# Mutating a minibinder against a pyridoxamine 5'-phosphate oxidase domain protein

Target sequence: MASWQEFEKEIPDLAARVVASMGKGRHKTMATLRADGSPRISGTEVEFKDGEVWIGSMPGAVKALDLRRDGRVAIHSPSDDPDDANPGAWSGDAKLSGRAVEVDDAAVLQAYGGPPGQEFHLFRIDVSEVVFTRVDEEGEHLVVDMWHEGRGRRVVRRK

Starting binder: GKEEFEELLANVDDLEEYVENHPLSPQEIMDIEDILDLVEYLAREEADDPEFRARAAQFYQRLAEIHAMARAKRAEARAQ

In silico complex, binder last:
Amino acid sequence: MASWQEFEKEIPDLAARVVASMGKGRHKTMATLRADGSPRISGTEVEFKDGEVWIGSMPGAVKALDLRRDGRVAIHSPSDDPDDANPGAWSGDAKLSGRAVEVDDAAVLQAYGGPPGQEFHLFRIDVSEVVFTRVDEEGEHLVVDMWHEGRGRRVVRRK
Amino acid sequence: GKEEFEELLANVDDLEEYVENHPLSPQEIMDIEDILDLVEYLAREEADDPEFRARAAQFYQRLAEIHAMARAKRAEARAQ
Repeated sequence: MASWQEFEKEIPDLAARVVASMGKGRHKTMATLRADGSPRISGTEVEFKDGEVWIGSMPGAVKALDLRRDGRVAIHSPSDDPDDANPGAWSGDAKLSGRAVEVDDAAVLQAYGGPPGQEFHLFRIDVSEVVFTRVDEEGEHLVVDMWHEGRGRRVVRRK
Repeated sequence: GKEEFEELLANVDDLEEYVENHPLSPQEIMDIEDILDLVEYLAREEADDPEFRARAAQFYQRLAEIHAMARAKRAEARAQ
């Protein structure tokens, strides 16, 4: 696992595209694991702040309890569709996956901007995979710009 | 299972306090609805345990009251 800050320092242009894609809407789609290991899809806000990726949640939210039990997580940017008439103008989409780590440090909770104490859950997301997908200018290829921890950055083109 | 129910129950006092002190976003209101749905699912999963189902029904009613409070506080906050 890498911190977001470590990833961002390694590949700042990919990190910037991911942050921009995540910022296209307030709610992202998040995958967590149910108690039996099956997937759950939830809406969530995601904040990129102080070089980290944060998820805050009200106490007892099912998605937060999923992450406490098993921190494996994936997040997809808000959905939008390519314009069929001009697919190269699509802003692309982004996803990241890794592990949620719950934060209980009072100073970190205060800095995040929530009330002090344990009235909410706060998770920092460490990443193992980051992907930005776009269409090339000609509208002919899907361009997948990806990073995997331990393997580095790779760009592939698909018809 | 019953362990998941106990985890939900363990957080309900903190949830209620959170709702009392913060107007909730639409996503947070939906998150309470997810809790309600899970409690209902867990009650059905344990169909052969009437004591558990009674506990789940009581918890569901408390959550419904918390949900109603959250919606009322959001409506008040938006009116101001």

The target is a pyridoxamine 5'-phosphate oxidase N-terminal domain-containing protein. Two helices of the 80-residue binder lie against the target's Met58 to Ala61 loop and the helix carrying Val62, Lys63 and Leu65. All structures and outcomes here are computed, so experiments might show something different.

Each round mutates the best design so far, called the parent sequence. Residues belong to the binder unless marked as the target's.

## Glu7 to Tyr and Leu8 to Trp

How do Glu7 to Tyr and Leu8 to Trp affect the favourability of binding?

Prediction: It drops sharply. Both original residues, in helix 1, rest on target Leu65, whereas the variant cannot be placed reliably. Two large rings may crowd this patch.

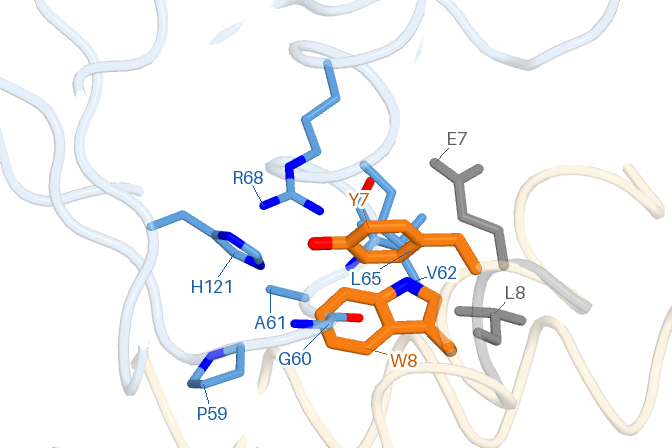
Glu7 to Tyr and Leu8 to Trp overlaid on the parent's pose near target Leu65, with old side chains gray, new ones orange and target residues blue. Each close-up shows one of several predicted models, with close polar atoms joined by dashes; the discussion ignores those that don't recur across predictions.

## Glu4 to Thr and Leu8 to Val

How does a variant with Glu4 to Thr and Leu8 to Val fare?

Prediction: It fares far worse, with no dependable binding position. Threonine cannot reproduce Glu4's salt bridge to target Arg69, and valine may be too short to reach target Leu65. Either could be responsible.

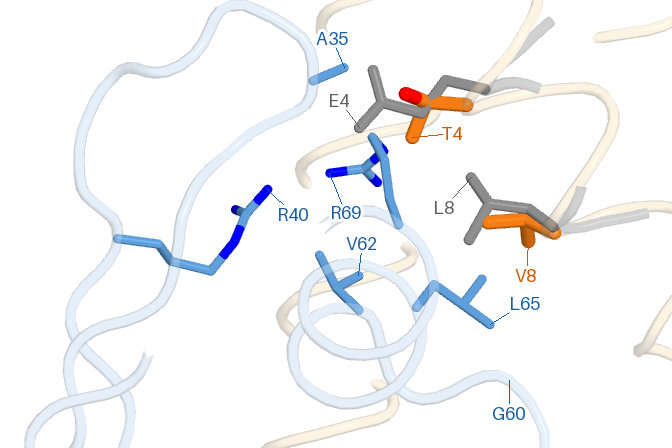
Glu4 to Thr and Leu8 to Val overlaid on the parent's pose near target Leu65 and Arg69.

## Asn11 to His and Ile35 to Gln

Can a variant with Asn11 to His and Ile35 to Gln out-bind the parent sequence?

Prediction: Yes, and both mutations are carried forward. Asn11 touches only target Gly60, while His11 also reaches target Pro59 and His121 and hydrogen-bonds to target Arg68. In helix 2, Gln35 keeps isoleucine's contact with target Val62 and trades target Ala61 for a hydrogen bond to the target's Gly60 backbone. Tyr18 and Asn21 also engage target Gln118. The new polar pairings plausibly help, but neither mutation can take sole credit.

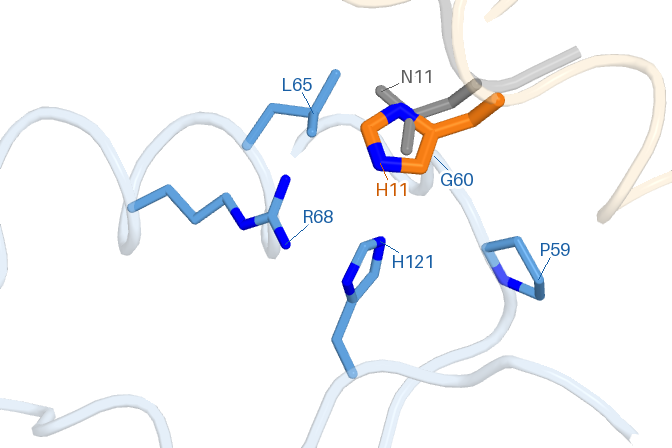
Asn11 to His beside target Pro59, Gly60, Arg68 and His121.

## Leu15 to Ile and Gln27 to Met

Is binding lower or higher after Leu15 to Ile and Gln27 to Met?

Prediction: Essentially the same, so the parent sequence stays. Position 15 moves from target Met58 to Pro59. Met27 loses glutamine's hydrogen bond to the target's Gly43 backbone but adds contact with target Thr44, so gains and losses may cancel.

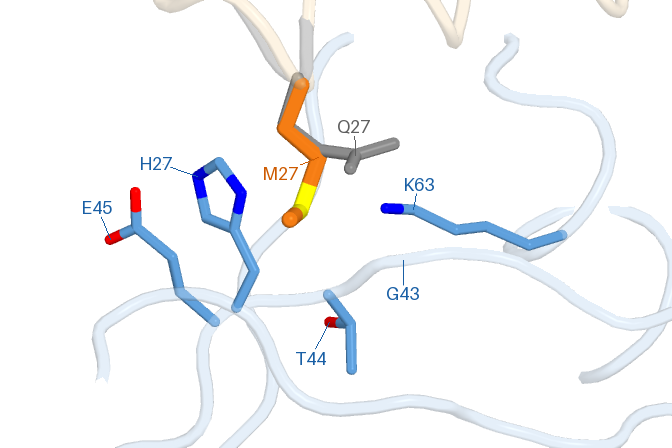
Gln27 to Met beside target His27, Gly43 and Thr44.

## Asp31 to Pro and Asp34 to Glu

What do Asp31 to Pro and Asp34 to Glu do to the favourability of binding?

Prediction: It falls steeply. Position 34 still touches target Val62, but position 31 loses its salt bridge to target Lys63. Proline, lacking a backbone amide hydrogen, may also distort helix 2.

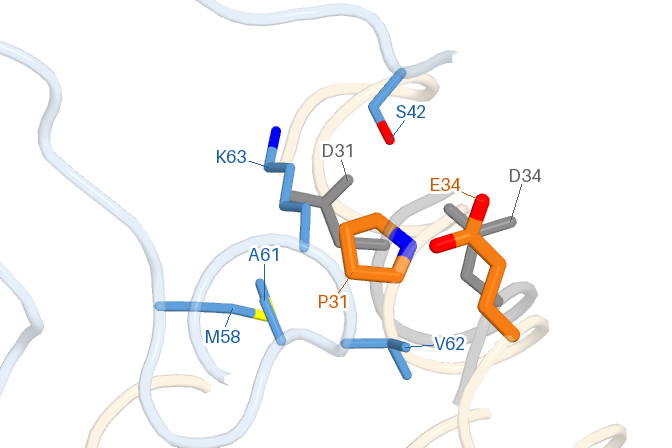
Asp31 to Pro and Asp34 to Glu beside target Val62 and Lys63.

## Leu8 to Tyr

How does the Leu8 to Tyr variant compare with the parent sequence?

Prediction: It fares worse. Tyrosine keeps target Leu65 and adds target Val62, while Glu4 loses contact with target Ala35. Leucine's shape seems to suit this nonpolar patch better than a ring with a polar tip.

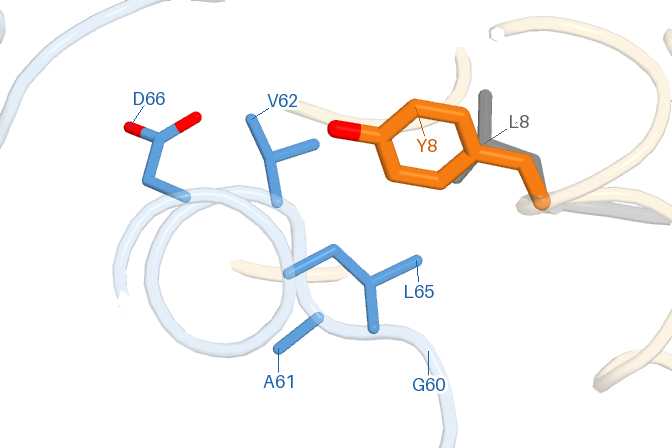
Leu8 to Tyr beside target Val62 and Leu65.

## Gln27 to Leu and Asp31 to Glu

Can Gln27 to Leu with Asp31 to Glu beat the parent sequence?

Prediction: No, it falls short. Leu27 gives up the hydrogen bond to target Gly43. Glu31 retains the salt bridge to target Lys63 but leaves target Ala61. The longer acid may fit less well, though its effect is not isolated.

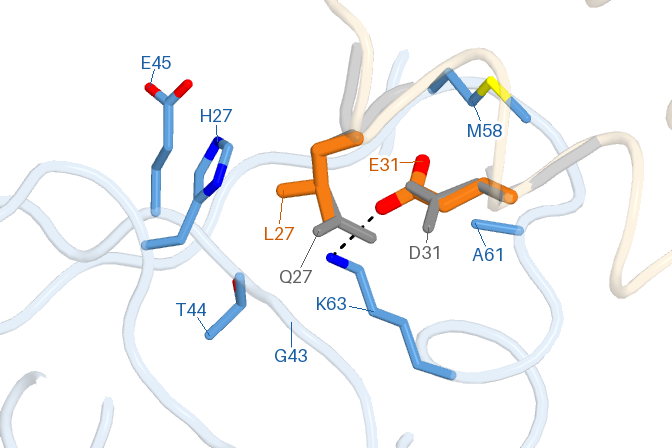
Gln27 to Leu and Asp31 to Glu beside target Gly43, Ala61 and Lys63.

## Gln27 to Leu and Asp31 to Phe

Is binding lower or higher after Gln27 to Leu and Asp31 to Phe?

Prediction: Much lower. Phe31 lies against target Met58 and Lys63 but cannot form aspartate's salt bridge. The previous round shares Leu27 and suffers less, which suggests that a negative charge at 31 matters.

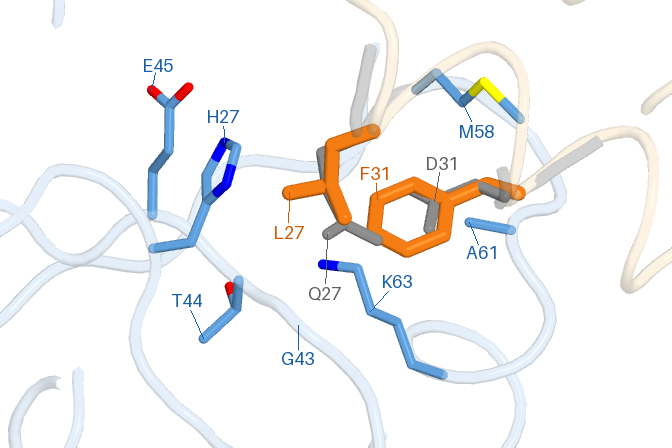
Gln27 to Leu and Asp31 to Phe beside target His27, Met58 and Lys63.

## Leu38 to Ile

How does Leu38 to Ile affect the favourability of binding?

Prediction: It goes down. Both isomers touch target Val62 from helix 2, but neighbouring Gln35 now loses that contact. Branching closer to the backbone may disturb the local fit.

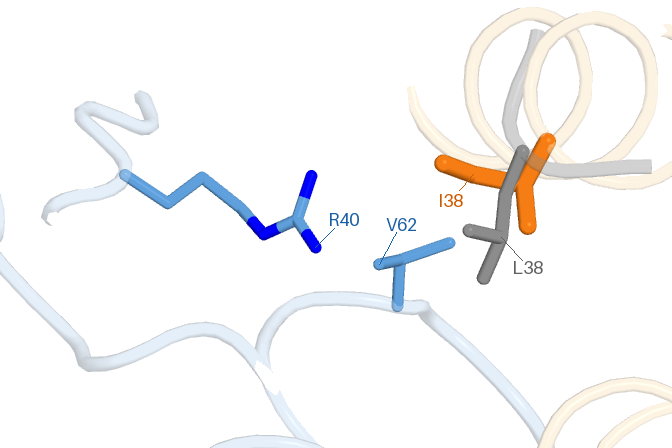
Leu38 to Ile beside target Arg40 and Val62.

## Asp14 to Ala

How does the Asp14 to Ala variant fare?

Prediction: About equally, and it is not kept. Either residue touches target Pro59 and Glu119, so the carboxylate at this helix 1 position appears dispensable.

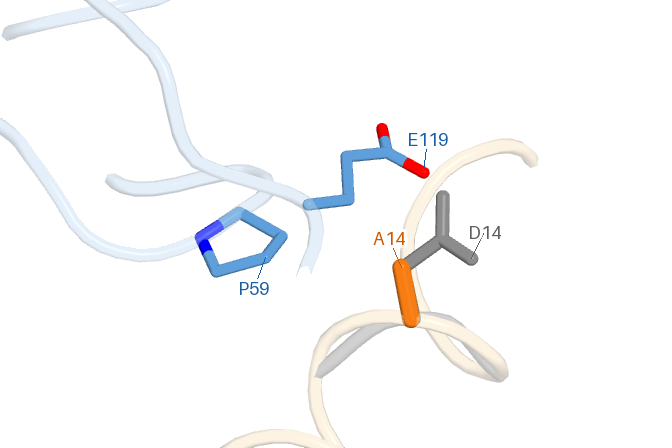
Asp14 to Ala beside target Pro59 and Glu119.

## His22 to Leu

Can the His22 to Leu variant out-bind the parent sequence?

Prediction: Yes, and it becomes the parent sequence. In the loop between the helices, histidine touches target Pro115, while leucine also reaches target Gln118. A nonpolar side chain probably suits the proline ring and the glutamine's carbon stem. The gain comes even though Asp14 now sits near the like-charged target Glu119.

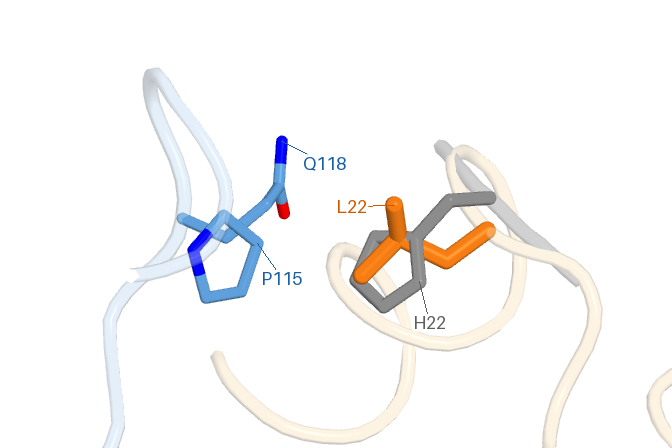
His22 to Leu beside target Pro115 and Gln118.

## Gln35 to Val

Is binding lower or higher after Gln35 to Val?

Prediction: Lower. Valine still meets target Val62 but has no amide to hydrogen-bond with target Gly60, which suggests that bond is useful. Glu28 and Asp31 also lose contact with target Met58 and Ala61, respectively.

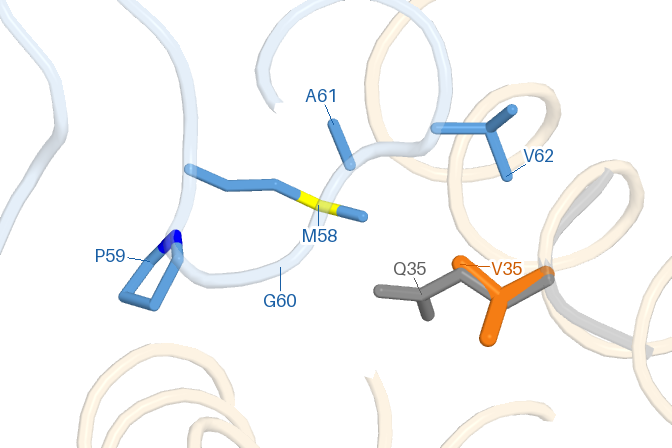
Gln35 to Val beside target Gly60 and Val62.

## Ile32 to Tyr

What happens to the favourability of binding with Ile32 to Tyr?

Prediction: It drops greatly. Ile32 presses on target Met58 from helix 2, whereas the variant finds no convincing placement. Tyrosine may be too bulky for this hydrophobic contact.

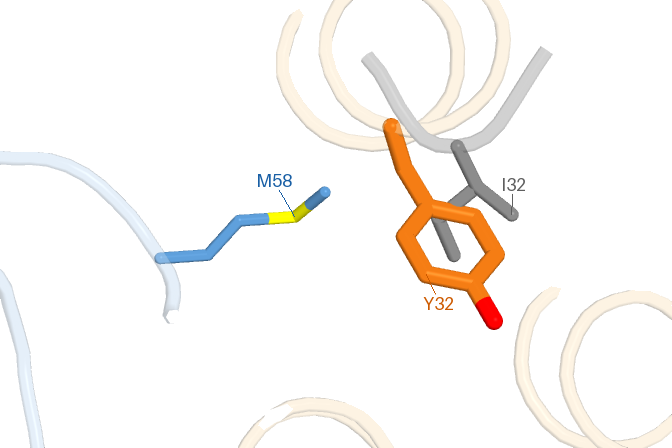
Ile32 to Tyr overlaid on the parent's pose near target Met58.

## Glu7 to Leu and Leu38 to Asn

How does the binder fare with Glu7 to Leu and Leu38 to Asn?

Prediction: Far worse. Glu7 rests on target Leu65 and Leu38 on target Val62, but their replacements only graze those partners. Short, polar asparagine seems a poor match for valine, though either mutation could contribute.

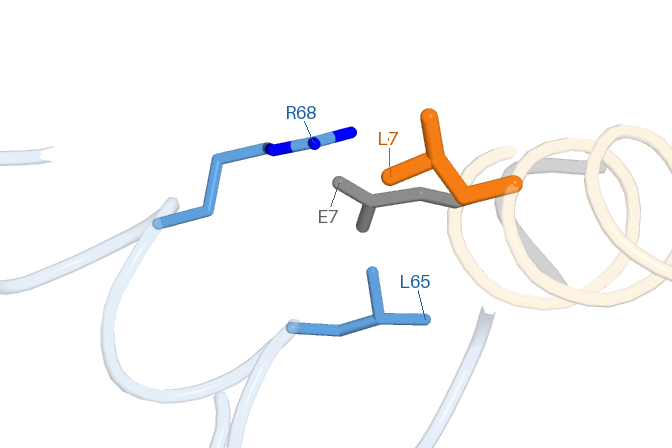
Glu7 to Leu beside target Leu65 and Arg68.

## Asp31 to Ala

Can the Asp31 to Ala variant out-bind the parent sequence?

Prediction: No, it falls far short. Aspartate touches target Met58 and Ala61 and pairs with target Lys63. Alanine makes no lasting contact and the binder shifts, suggesting that Asp31 anchors helix 2.

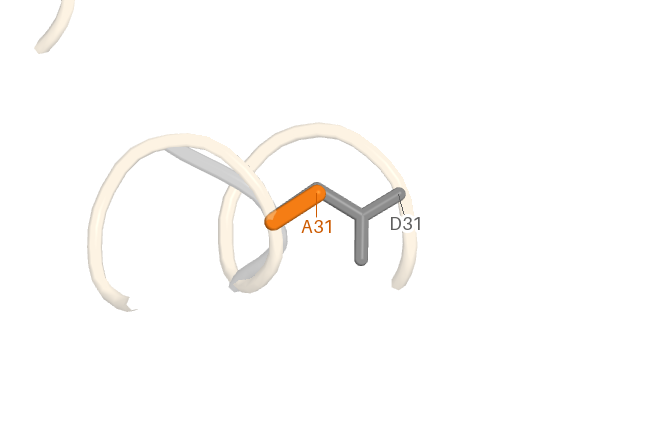
Asp31 to Ala, with the parent binder overlaid on the new pose and no target residue close enough to draw.

## His11 to Asn and Gln27 to Glu

Is binding lower or higher after His11 to Asn and Gln27 to Glu?

Prediction: Lower. Asn11 loses target Arg68 and His121, while Glu27 hydrogen-bonds to target His27 instead of target Gly43. This fits a useful role for histidine's longer reach, without isolating it.

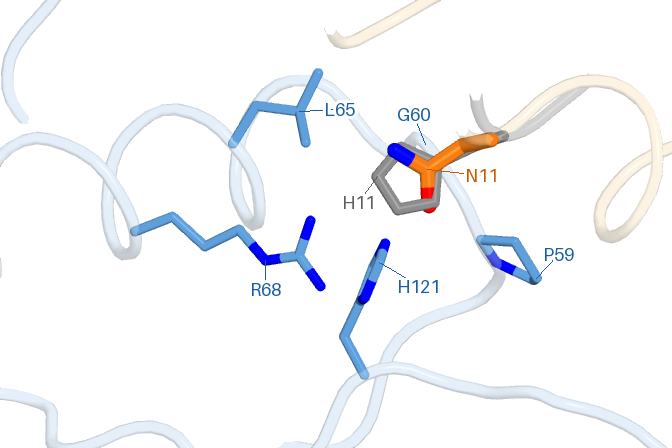
His11 to Asn beside target Pro59, Gly60, Arg68 and His121.

## Ile32 to Val

How does Ile32 to Val affect the favourability of binding?

Prediction: It falls sharply. Removing one carbon from the side chain that meets target Met58 leaves the binder without a reliable position. Since larger tyrosine also does badly, the fit here appears tightly constrained.

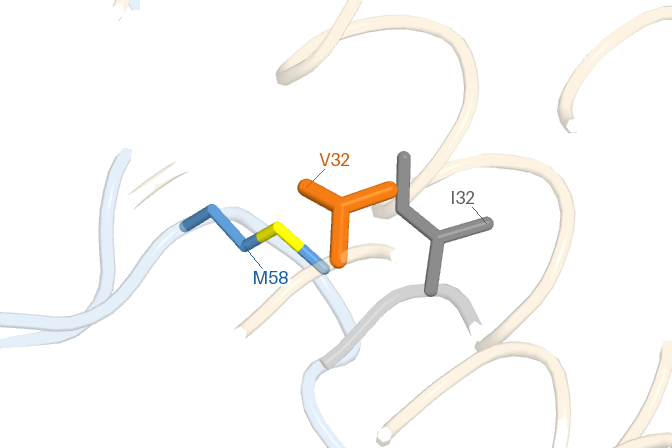
Ile32 to Val overlaid on the parent's pose near target Met58.

## Leu15 to Phe and Gln35 to Glu

How does a variant with Leu15 to Phe and Gln35 to Glu fare?

Prediction: Much worse, with no trustworthy arrangement on the target. Phenylalanine may crowd target Met58 where leucine fits, and glutamate cannot donate glutamine's hydrogen bond to target Gly60. The two effects cannot be separated.

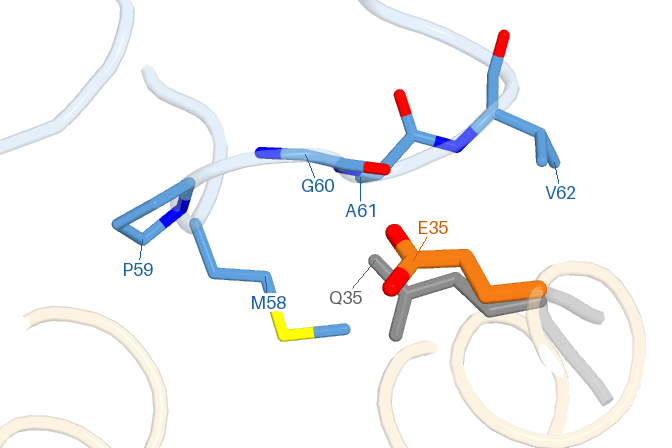
Gln35 to Glu beside target Met58, Gly60 and Val62.

## Gln27 to Asn

Can the Gln27 to Asn variant out-bind the parent sequence?

Prediction: No, it ties and is not kept. The shorter amide still touches target His27 and Gly43, but its hydrogen bond moves from the glycine backbone to the histidine, apparently an even trade.

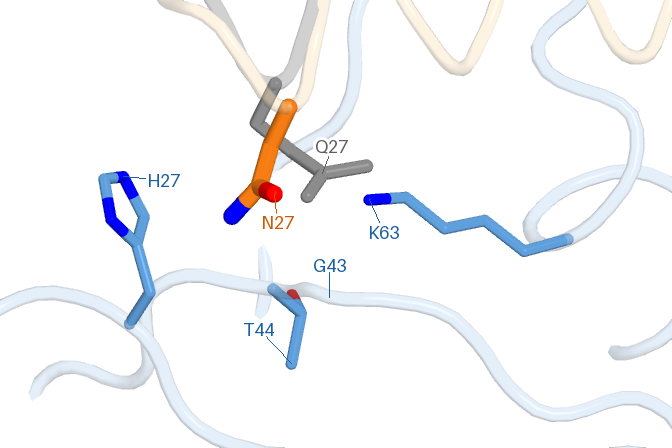
Gln27 to Asn beside target His27 and Gly43.

## What does this target want from a binder?

The best design carries Asn11 to His, His22 to Leu and Ile35 to Gln, and is predicted to bind far better than the starting binder.

Final sequence: GKEEFEELLAHVDDLEEYVENLPLSPQEIMDIEDQLDLVEYLAREEADDPEFRARAAQFYQRLAEIHAMARAKRAEARAQ

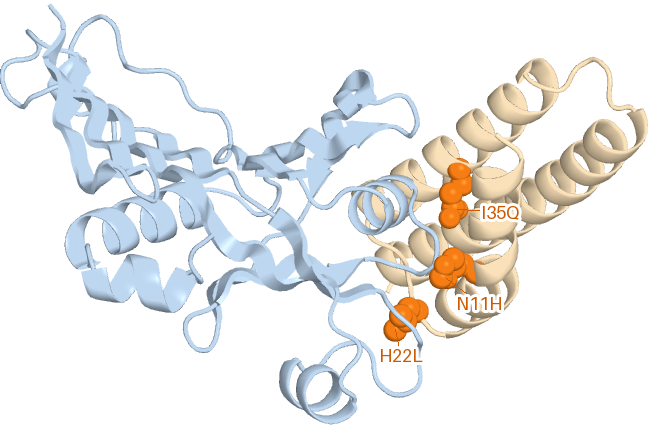
The final complex, with the target pale blue, the binder pale orange and the mutated side chains as orange spheres.

The predictions favour closely fitted aliphatic side chains on the target's nonpolar residues: Ile32 on Met58, Leu38 on Val62, Leu8 on Leu65 and Leu22 on Pro115. Around these they favour specific polar partners: Asp31 for target Lys63, Gln35 for the target's Gly60 backbone and, less certainly, His11 for target Arg68.

Positions 14 and 27 appear more tolerant. The predictions argue against aromatic rings at 8 or 32, removing the acid at 31 and replacing the amide at 35. Even conservative swaps, such as valine at 32 or isoleucine at 38, are expected to weaken binding.